The starting design is a 70-residue minibinder that sits against a sortase from Lactobacillaceae, with its single strand paired between strands of the target and its helices on either side. None of these binders has been made or assayed, so every structure and binding outcome is computed.

Target sequence: MRLKLPIYDGLNNENLLKGAGTMRANEQMGGGNYALAGHHMADPQILFSPLARVQRGQRVYLTNNKCVYVYQVQSKKVISKYQVGYLKAMPHKRNLTLMTCLTASIGESKRILVKGNFVYQTKFSHRWFDLFR

Starting binder: SDDEEIREVVRELRRGPSSRALRRLAALYQRRYGPLTPNEALAEFARENNGHVVYLPPADSDAFLAALEQ

The two are predicted to dock like this:
Amino acid sequence: MRLKLPIYDGLNNENLLKGAGTMRANEQMGGGNYALAGHHMADPQILFSPLARVQRGQRVYLTNNKCVYVYQVQSKKVISKYQVGYLKAMPHKRNLTLMTCLTASIGESKRILVKGNFVYQTKFSHRWFDLFR
Amino acid sequence: SDDEEIREVVRELRRGPSSRALRRLAALYQRRYGPLTPNEALAEFARENNGHVVYLPPADSDAFLAALEQ
């Protein structure tokens, strides 16, 4: 499984058609509960469809072009679209949340929720360009 | 021009997610960057804007990632 996707600020329809969107206002990489959502498509390579195949222990790399933030997948679970507790701010944590629909079906009420724990961050140097190209 | 075609494809995506449009975007970037997945082509398009990216590498990347993180 391989996922590389741009991140946009907010969950509006335009953003989610071309990338992942941040789920809460003013969330910051490396702090609190950094939460992203994306579409699940019939094509397993497109947008957040690859999250269905993510495994515990996998590394997740984020960049904002200043730093690289490294997380490790802690868990993957199925939740209802009405469960929102995962979106709490968690200001004293360094949590990652990734979310998509359980299937590509229209009307899907279940979500795949991936949690990650922060591992470390480093400056975005020349060595990191090939990873994020 | 390739840049005009890229903008046209991204405009098409505003009307709904499309595997065809995303694969065309990857094809348009292929001359500059070699083979890309549709998501990687989206990341290239976004790099000129904000360049914020999420990446989960394939399972066989462990040695490369270990060397990179040194």

The binder's strand, His52 to Leu56, forms backbone hydrogen bonds with target Leu3, Leu5 and Ile7 along one edge and Tyr61 and Thr63 along the other. Helix 3 lies over target Lys4, Pro6 and Ile46, while helix 4 meets Tyr61, Trp128 and Leu131. Helices 1 and 2 add salt bridges to target Glu14 and Asp43. Each variant is built on and compared with the template, the best design so far.

Arg15Tyr/Ser18Thr/Pro38Gln is a predicted loss for binding. Binder Pro38 in helix 3 rests on target Ile46, a nonpolar contact that glutamine gives up. Position 18 loses a faint touch on target Met41, and position 15 engages nothing either way. The salt bridge from binder Arg23 to target Asp43 also goes, so the cost may be shared.

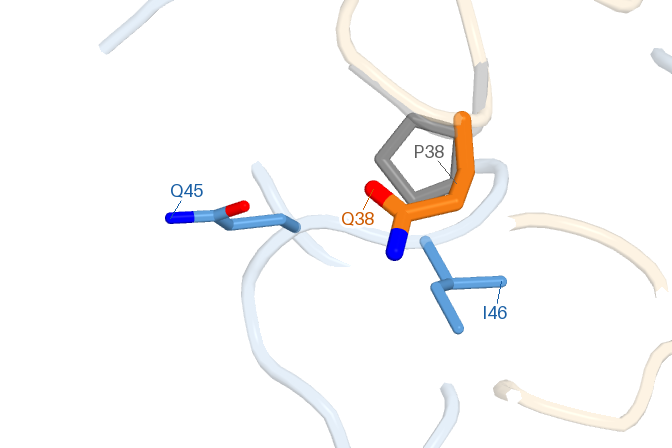
Pro38Gln beside target Gln45 and Ile46, with the old side chain gray, the new one orange and target residues blue. Throughout, dashed lines are the polar contacts of just the one model drawn; the description keeps to bonds found in a majority of the models.

Set against the template, Ala46Val/Tyr55Phe/Ala59Met is far inferior in predicted binding. In the template, Ala46 sits on target Pro6, Tyr55 lies among target Lys4, Tyr61, Leu131 and Phe132, and Ala59 grazes target Met1. The variant cannot be placed reliably. Added bulk or the missing tyrosine hydroxyl could be responsible.

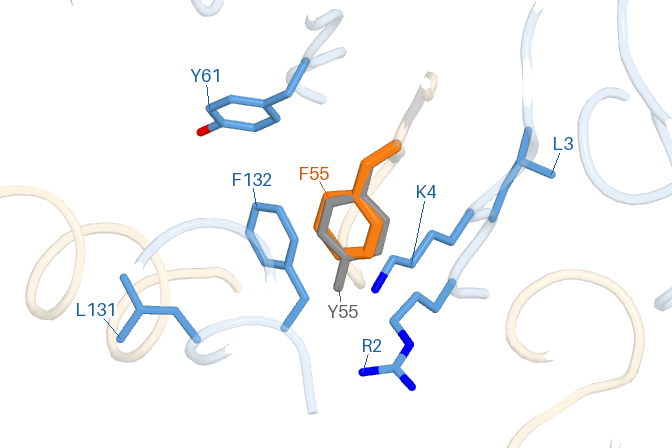
Tyr55Phe among target Lys4, Tyr61, Leu131 and Phe132.

Variant Tyr33Gln/Tyr55Thr/Leu56Arg has much lower computed affinity than the template, and its position on the target is uncertain. Binder Tyr33 only brushes target Arg133, so the strand mutations are likelier causes. Threonine removes an aromatic ring, and arginine brings charge to where leucine meets the nonpolar target residues Met1, Leu3, Val54 and Val60.

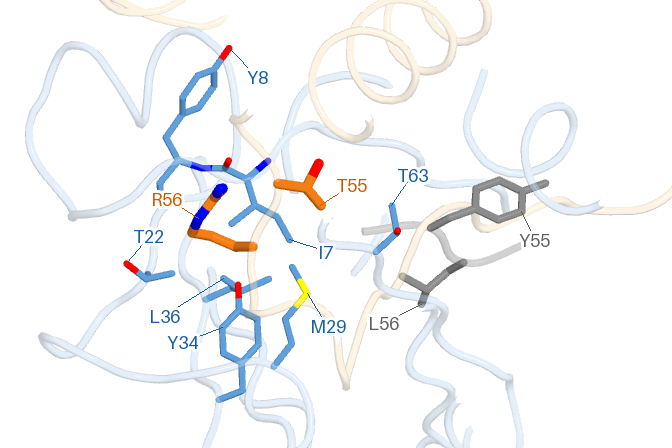
Leu56Arg and Tyr55Thr, overlaid on the template's pose, with target Ile7, Tyr8, Met29 and Thr63.

For Phe64Val, the predicted strength of binding shrinks. This helix 4 phenylalanine just reaches target Leu131, and valine makes no lasting contact. So small a difference does little to explain the result.

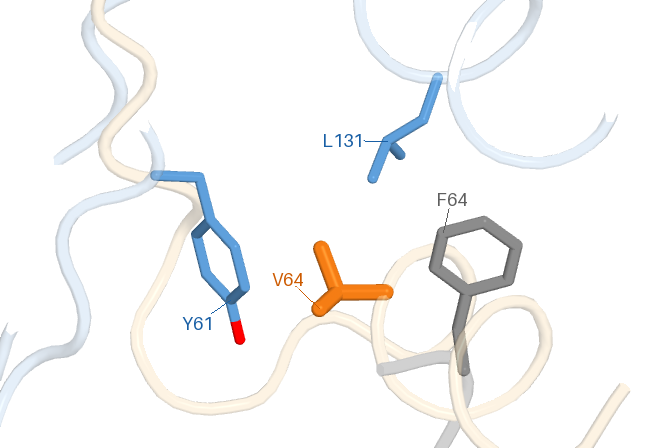
Phe64Val near target Tyr61 and Leu131.

Given Leu42Gln, modelled binding drops sharply, and no dependable bound arrangement emerges. Binder Leu42 in helix 3 leans on target Pro6 and Lys18. Glutamine is similar in size but polar, which suggests that the proline ring and the lysine's hydrocarbon stem need a hydrophobic partner.

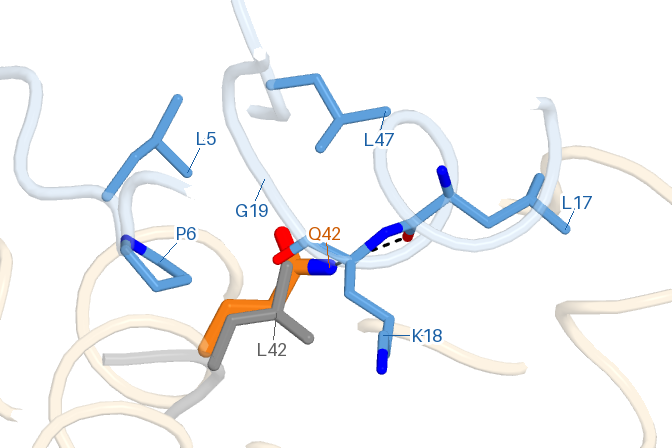
Leu42Gln with target Leu5, Pro6 and Lys18.

Ala46Thr is a loss for binding in the prediction. The binder's alanine fits its methyl group against target Pro6, where a branched threonine may be too large. This is an inference, since the variant's placement is unresolved.

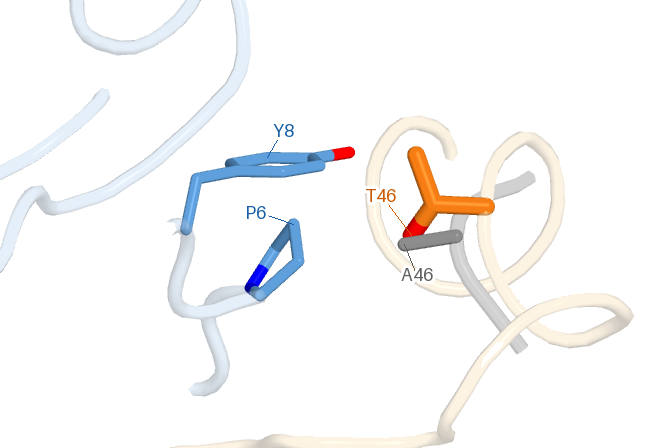
Ala46Thr beside target Pro6 and Tyr8.

Compared with the template, Pro17Leu/Tyr33Glu/Gln70Tyr shows inferior computed binding. The new leucine in the binder's loop keeps proline's contacts with target Leu17 and Met41 and adds His39 and Leu47. Position 33 loses its light touch on target Arg133, while position 70 still skims target Arg127. These contacts do not account for the loss, although the loop may miss proline's rigidity.

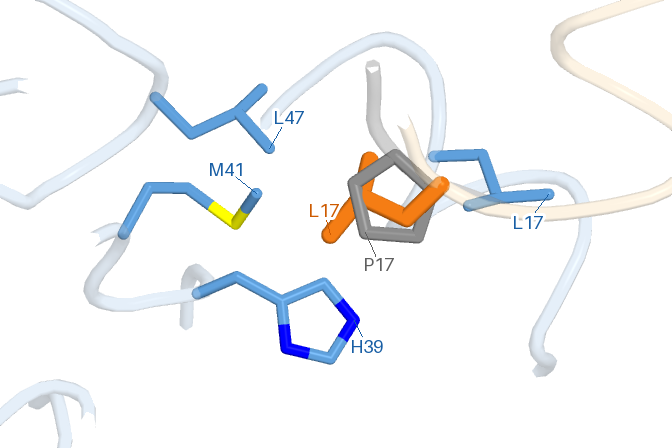
Pro17Leu with target Leu17, His39, Met41 and Leu47.

Variant Asn49Glu/Val53Leu/Val54Ile has higher predicted affinity and becomes the template. Both strand positions keep their backbone hydrogen bonds. Binder Leu53 retains target Phe132 and adds Pro6, while Ile54 trades target Leu36 for Val60 and Leu98. Glu49 in helix 3, like the asparagine before it, has no stable partner here. Slightly larger side chains plausibly fill the nonpolar surroundings better, but no mutation can be credited alone.

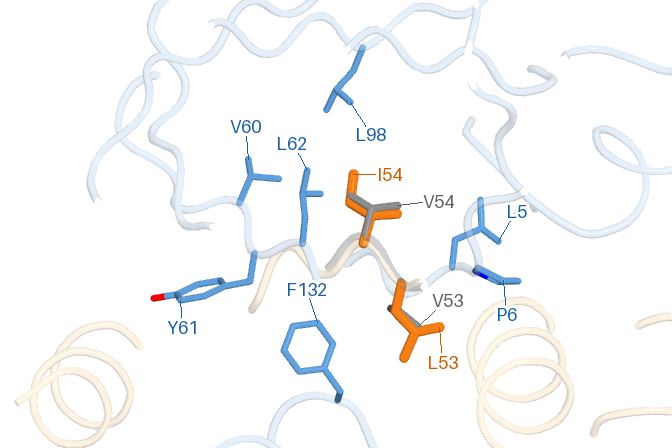
Val53Leu and Val54Ile among target Pro6, Val60, Leu98 and Phe132.

For Leu22Tyr, the computed strength of binding grows, and the mutation is carried forward. Leucine in helix 2 contacts target Ile46. Tyrosine keeps that contact, extends to target Leu47 and hydrogen-bonds to the backbone of target Leu17. A ring with a polar tip seems well suited to a hydrophobic patch bordered by exposed backbone. Elsewhere, binder Glu49 gains a hydrogen bond to target Tyr8.

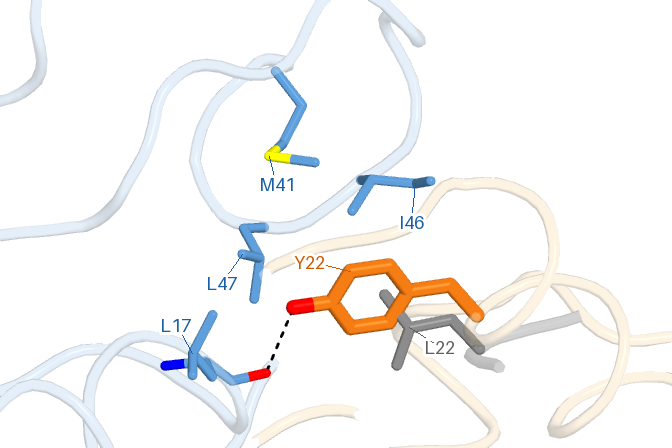
Leu22Tyr with target Leu17, Ile46 and Leu47.

Given Glu40Asp/Glu49Asp/Leu65Met, predicted binding stays about level, and the template is unchanged. In helix 3, Asp40 exchanges contact with target Lys4 for a salt bridge to Arg2, but the shorter Asp49 loses the bond to target Tyr8. In helix 4, Met65 stays on target Tyr61 and swaps Phe132 for Arg59. The gains and losses may cancel.

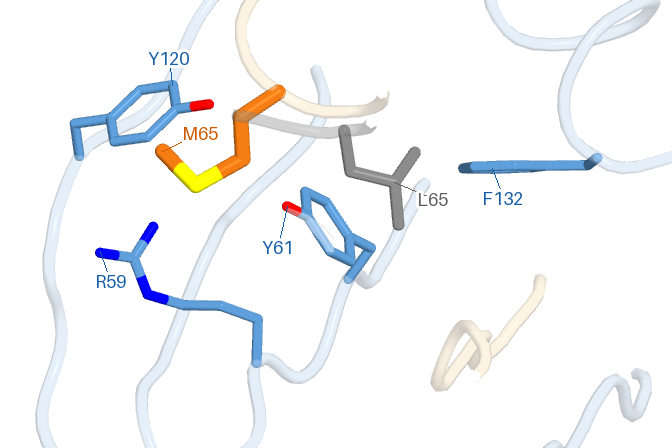
Leu65Met near target Arg59, Tyr61 and Phe132.

Glu40Ile/Tyr55Trp/Leu56Glu is a large predicted loss, leaving no trustworthy model of the complex. Isoleucine removes an acid beside target Lys4, tryptophan enlarges the ring lying against target Tyr61 and Phe132, and glutamate puts charge next to target Leu3 and Val60. Burying that charge is probably costly, though its effect is not isolated.

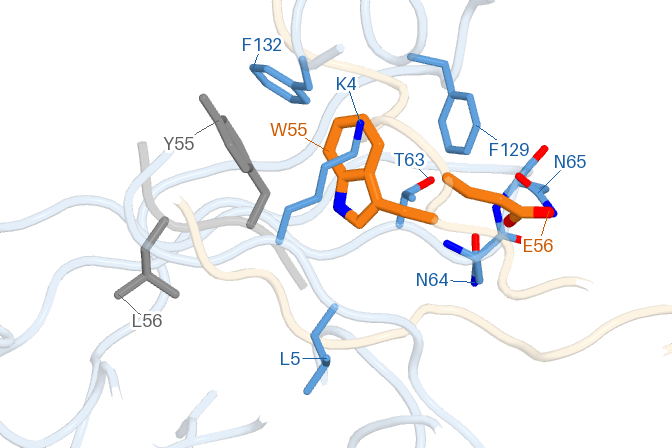
Tyr55Trp and Leu56Glu, overlaid on the template's pose, with target Lys4, Leu5, Thr63 and Phe132.

Set against the template, Glu40Asp/Ala46Gly/Phe64Ile is superior in modelled binding, and all three mutations are kept. Asp40 again bridges to target Arg2. Gly46 only grazes target Pro6 and Tyr8, and binder Leu42 shifts from target Pro6 to Leu5, perhaps because helix 3 settles differently without the methyl group. Position 64 has no persistent contact before or after. Since Asp40 also appears in a neutral variant, its salt bridge may not be the whole explanation.

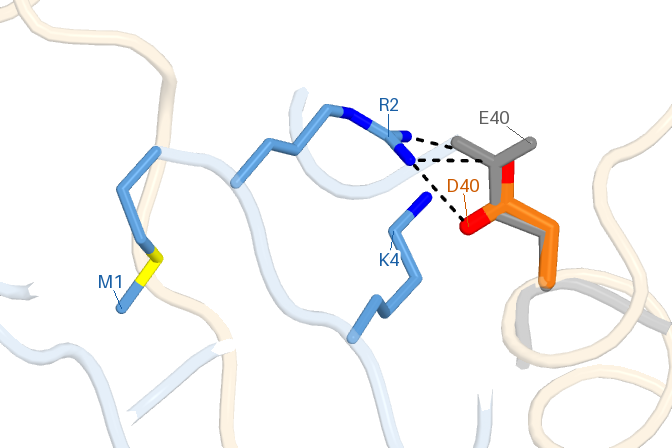
Glu40Asp beside target Met1, Arg2 and Lys4.

Variant Ser18Thr/Tyr55Glu/Ile64Val has far lower predicted affinity and no well-defined binding mode. Of the replaced residues, only Tyr55 steadily engages the target, at Arg2, Lys4 and Phe132, making loss of its ring the leading suspect.

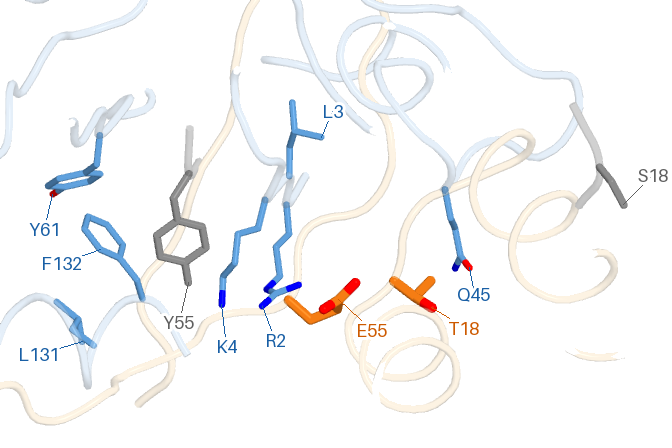
Tyr55Glu and Ser18Thr, overlaid on the template's pose, with target Arg2, Lys4, Gln45 and Phe132.

For Tyr33Lys/Tyr55Glu/Leu68Val, the expected strength of binding shrinks greatly, and the bound geometry is again unclear. Besides losing the strand's ring, the variant puts a positive charge where binder Tyr33 now rests on target Arg133. It also shortens Leu68, which holds helix 4 against target Arg127, Trp128 and Leu131. Each change could contribute.

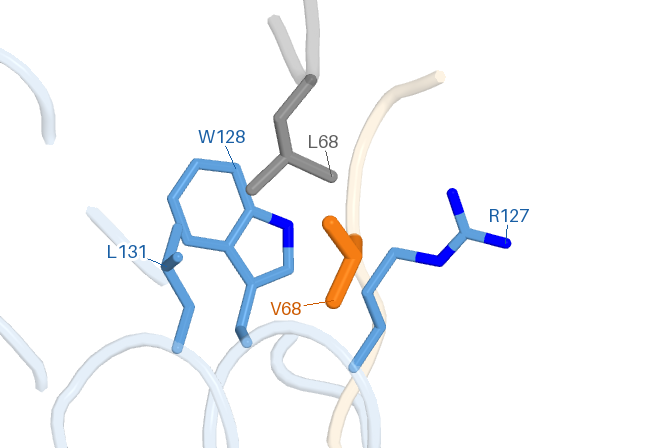
Leu68Val, overlaid on the template's pose, with target Arg127, Trp128 and Leu131.

Given Leu53Val/Ile54Val/Leu56Phe, computed binding drops steeply. The mutated strand positions all lose their backbone hydrogen bonds to the target. Val54 makes only glancing contacts, and Phe56 leaves the leucine's site at target Met1, Leu3 and Val60 to skim Arg2, Gln58 and Arg59. Both valines pair normally in the starting design, so the bulky phenylalanine is the likelier cause, though it is not tried alone.

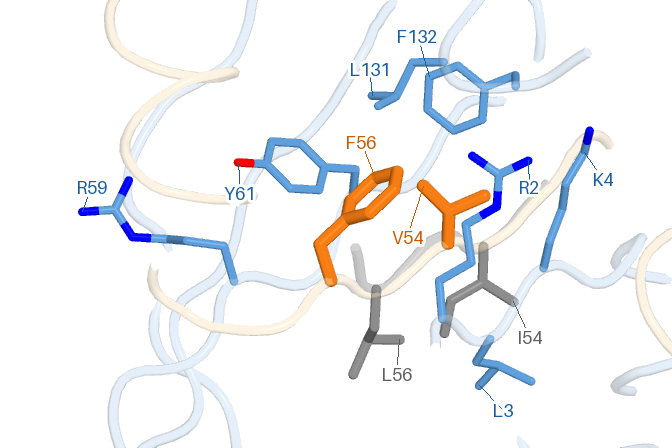
Ile54Val and Leu56Phe with target Arg2, Leu3, Lys4, Arg59 and Tyr61.

Pro17Asn/Leu53Ile/Leu68Ile is a loss for predicted binding. Binder Ile53 keeps its backbone pairing and adds target Leu5 and Phe132. However, Asn17 lets go of target Leu17 and Met41, and Ile68 keeps target Leu131 but loses Arg127 and Trp128. Reduced packing on the flanks appears to outweigh anything the strand gains.

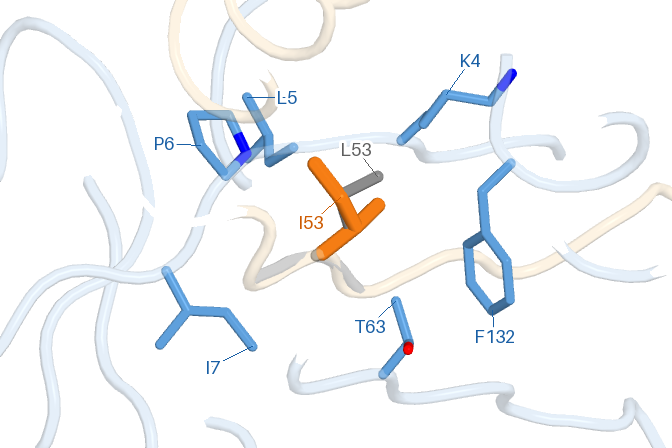
Leu53Ile among target Leu5, Pro6, Thr63 and Phe132.

Compared with the template, Tyr55Glu alone is far inferior in predicted binding, with no convincing fit to the target. An acid might seem a good match for target Arg2 and Lys4, but the tyrosine offers these residues and Phe132 a broad packing surface that glutamate probably cannot replace. This mutation could by itself explain the large losses of both earlier variants that contain it.

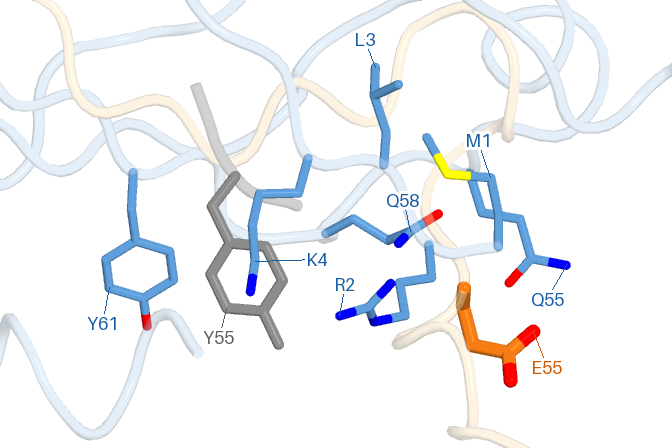
Tyr55Glu, overlaid on the template's pose, with target Arg2, Leu3, Lys4 and Tyr61.

Variant Phe45His has lower modelled affinity than the template. Phe45 in helix 3 lightly touches target Tyr8 and Lys18, whereas histidine reaches only Tyr8. Binder Val10 also loses contact with target Lys18. The more hydrophobic ring may help hold helices 1 and 3 in position around that lysine.

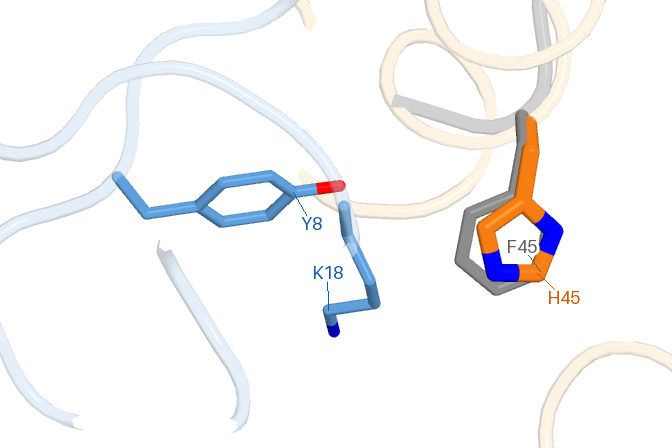
Phe45His beside target Tyr8 and Lys18.

The best design overall carries Leu22Tyr/Glu40Asp/Ala46Gly/Asn49Glu/Val53Leu/Val54Ile/Phe64Ile. It is predicted to bind far better than the starting design, and its interface is modelled with confidence.

Final binder: SDDEEIREVVRELRRGPSSRAYRRLAALYQRRYGPLTPNDALAEFGREENGHLIYLPPADSDAILAALEQ

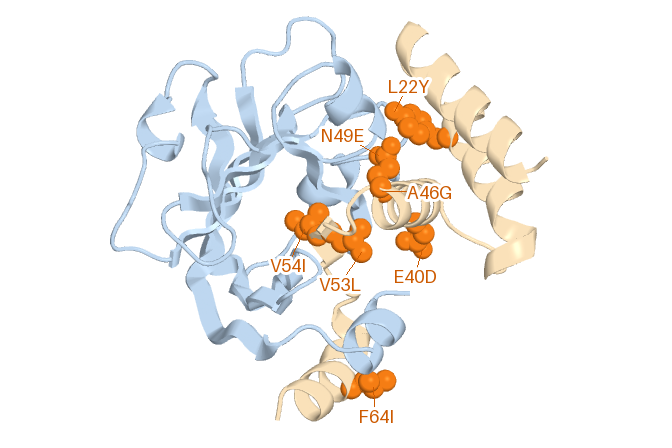
The whole final complex, with the target pale blue, the binder pale orange and side chains that differ from the start as orange spheres.

Against this target, the predictions favor a binder strand at positions 52 to 56 that pairs along both edges and carries closely fitting side chains. The preferred set is Leu53 by target Pro6, Ile54 among target Leu5, Val60 and Leu98, Tyr55 across target Arg2, Lys4 and Phe132, and Leu56 against target Leu3 and Val60. Every variant that replaces Tyr55 or Leu56 fares far worse, although only Tyr55Glu is tested alone.

Around the strand, the predictions favor a tyrosine at binder position 22 that both packs and hydrogen-bonds, hydrophobic residues at 42 and 45, and a very small residue at 46. Binder Pro17, Pro38 and Leu68 seem worth keeping for their nonpolar contacts. Asp40 and Glu49 complement target Arg2 and Lys18 in the final model. The evidence for these prolines, Leu68 and the acids comes only from combined mutations.

The changes to avoid, by the same predictions, are charge or extra bulk at binder positions 55 and 56, polar replacements at 42 and 45, and branched side chains at 46.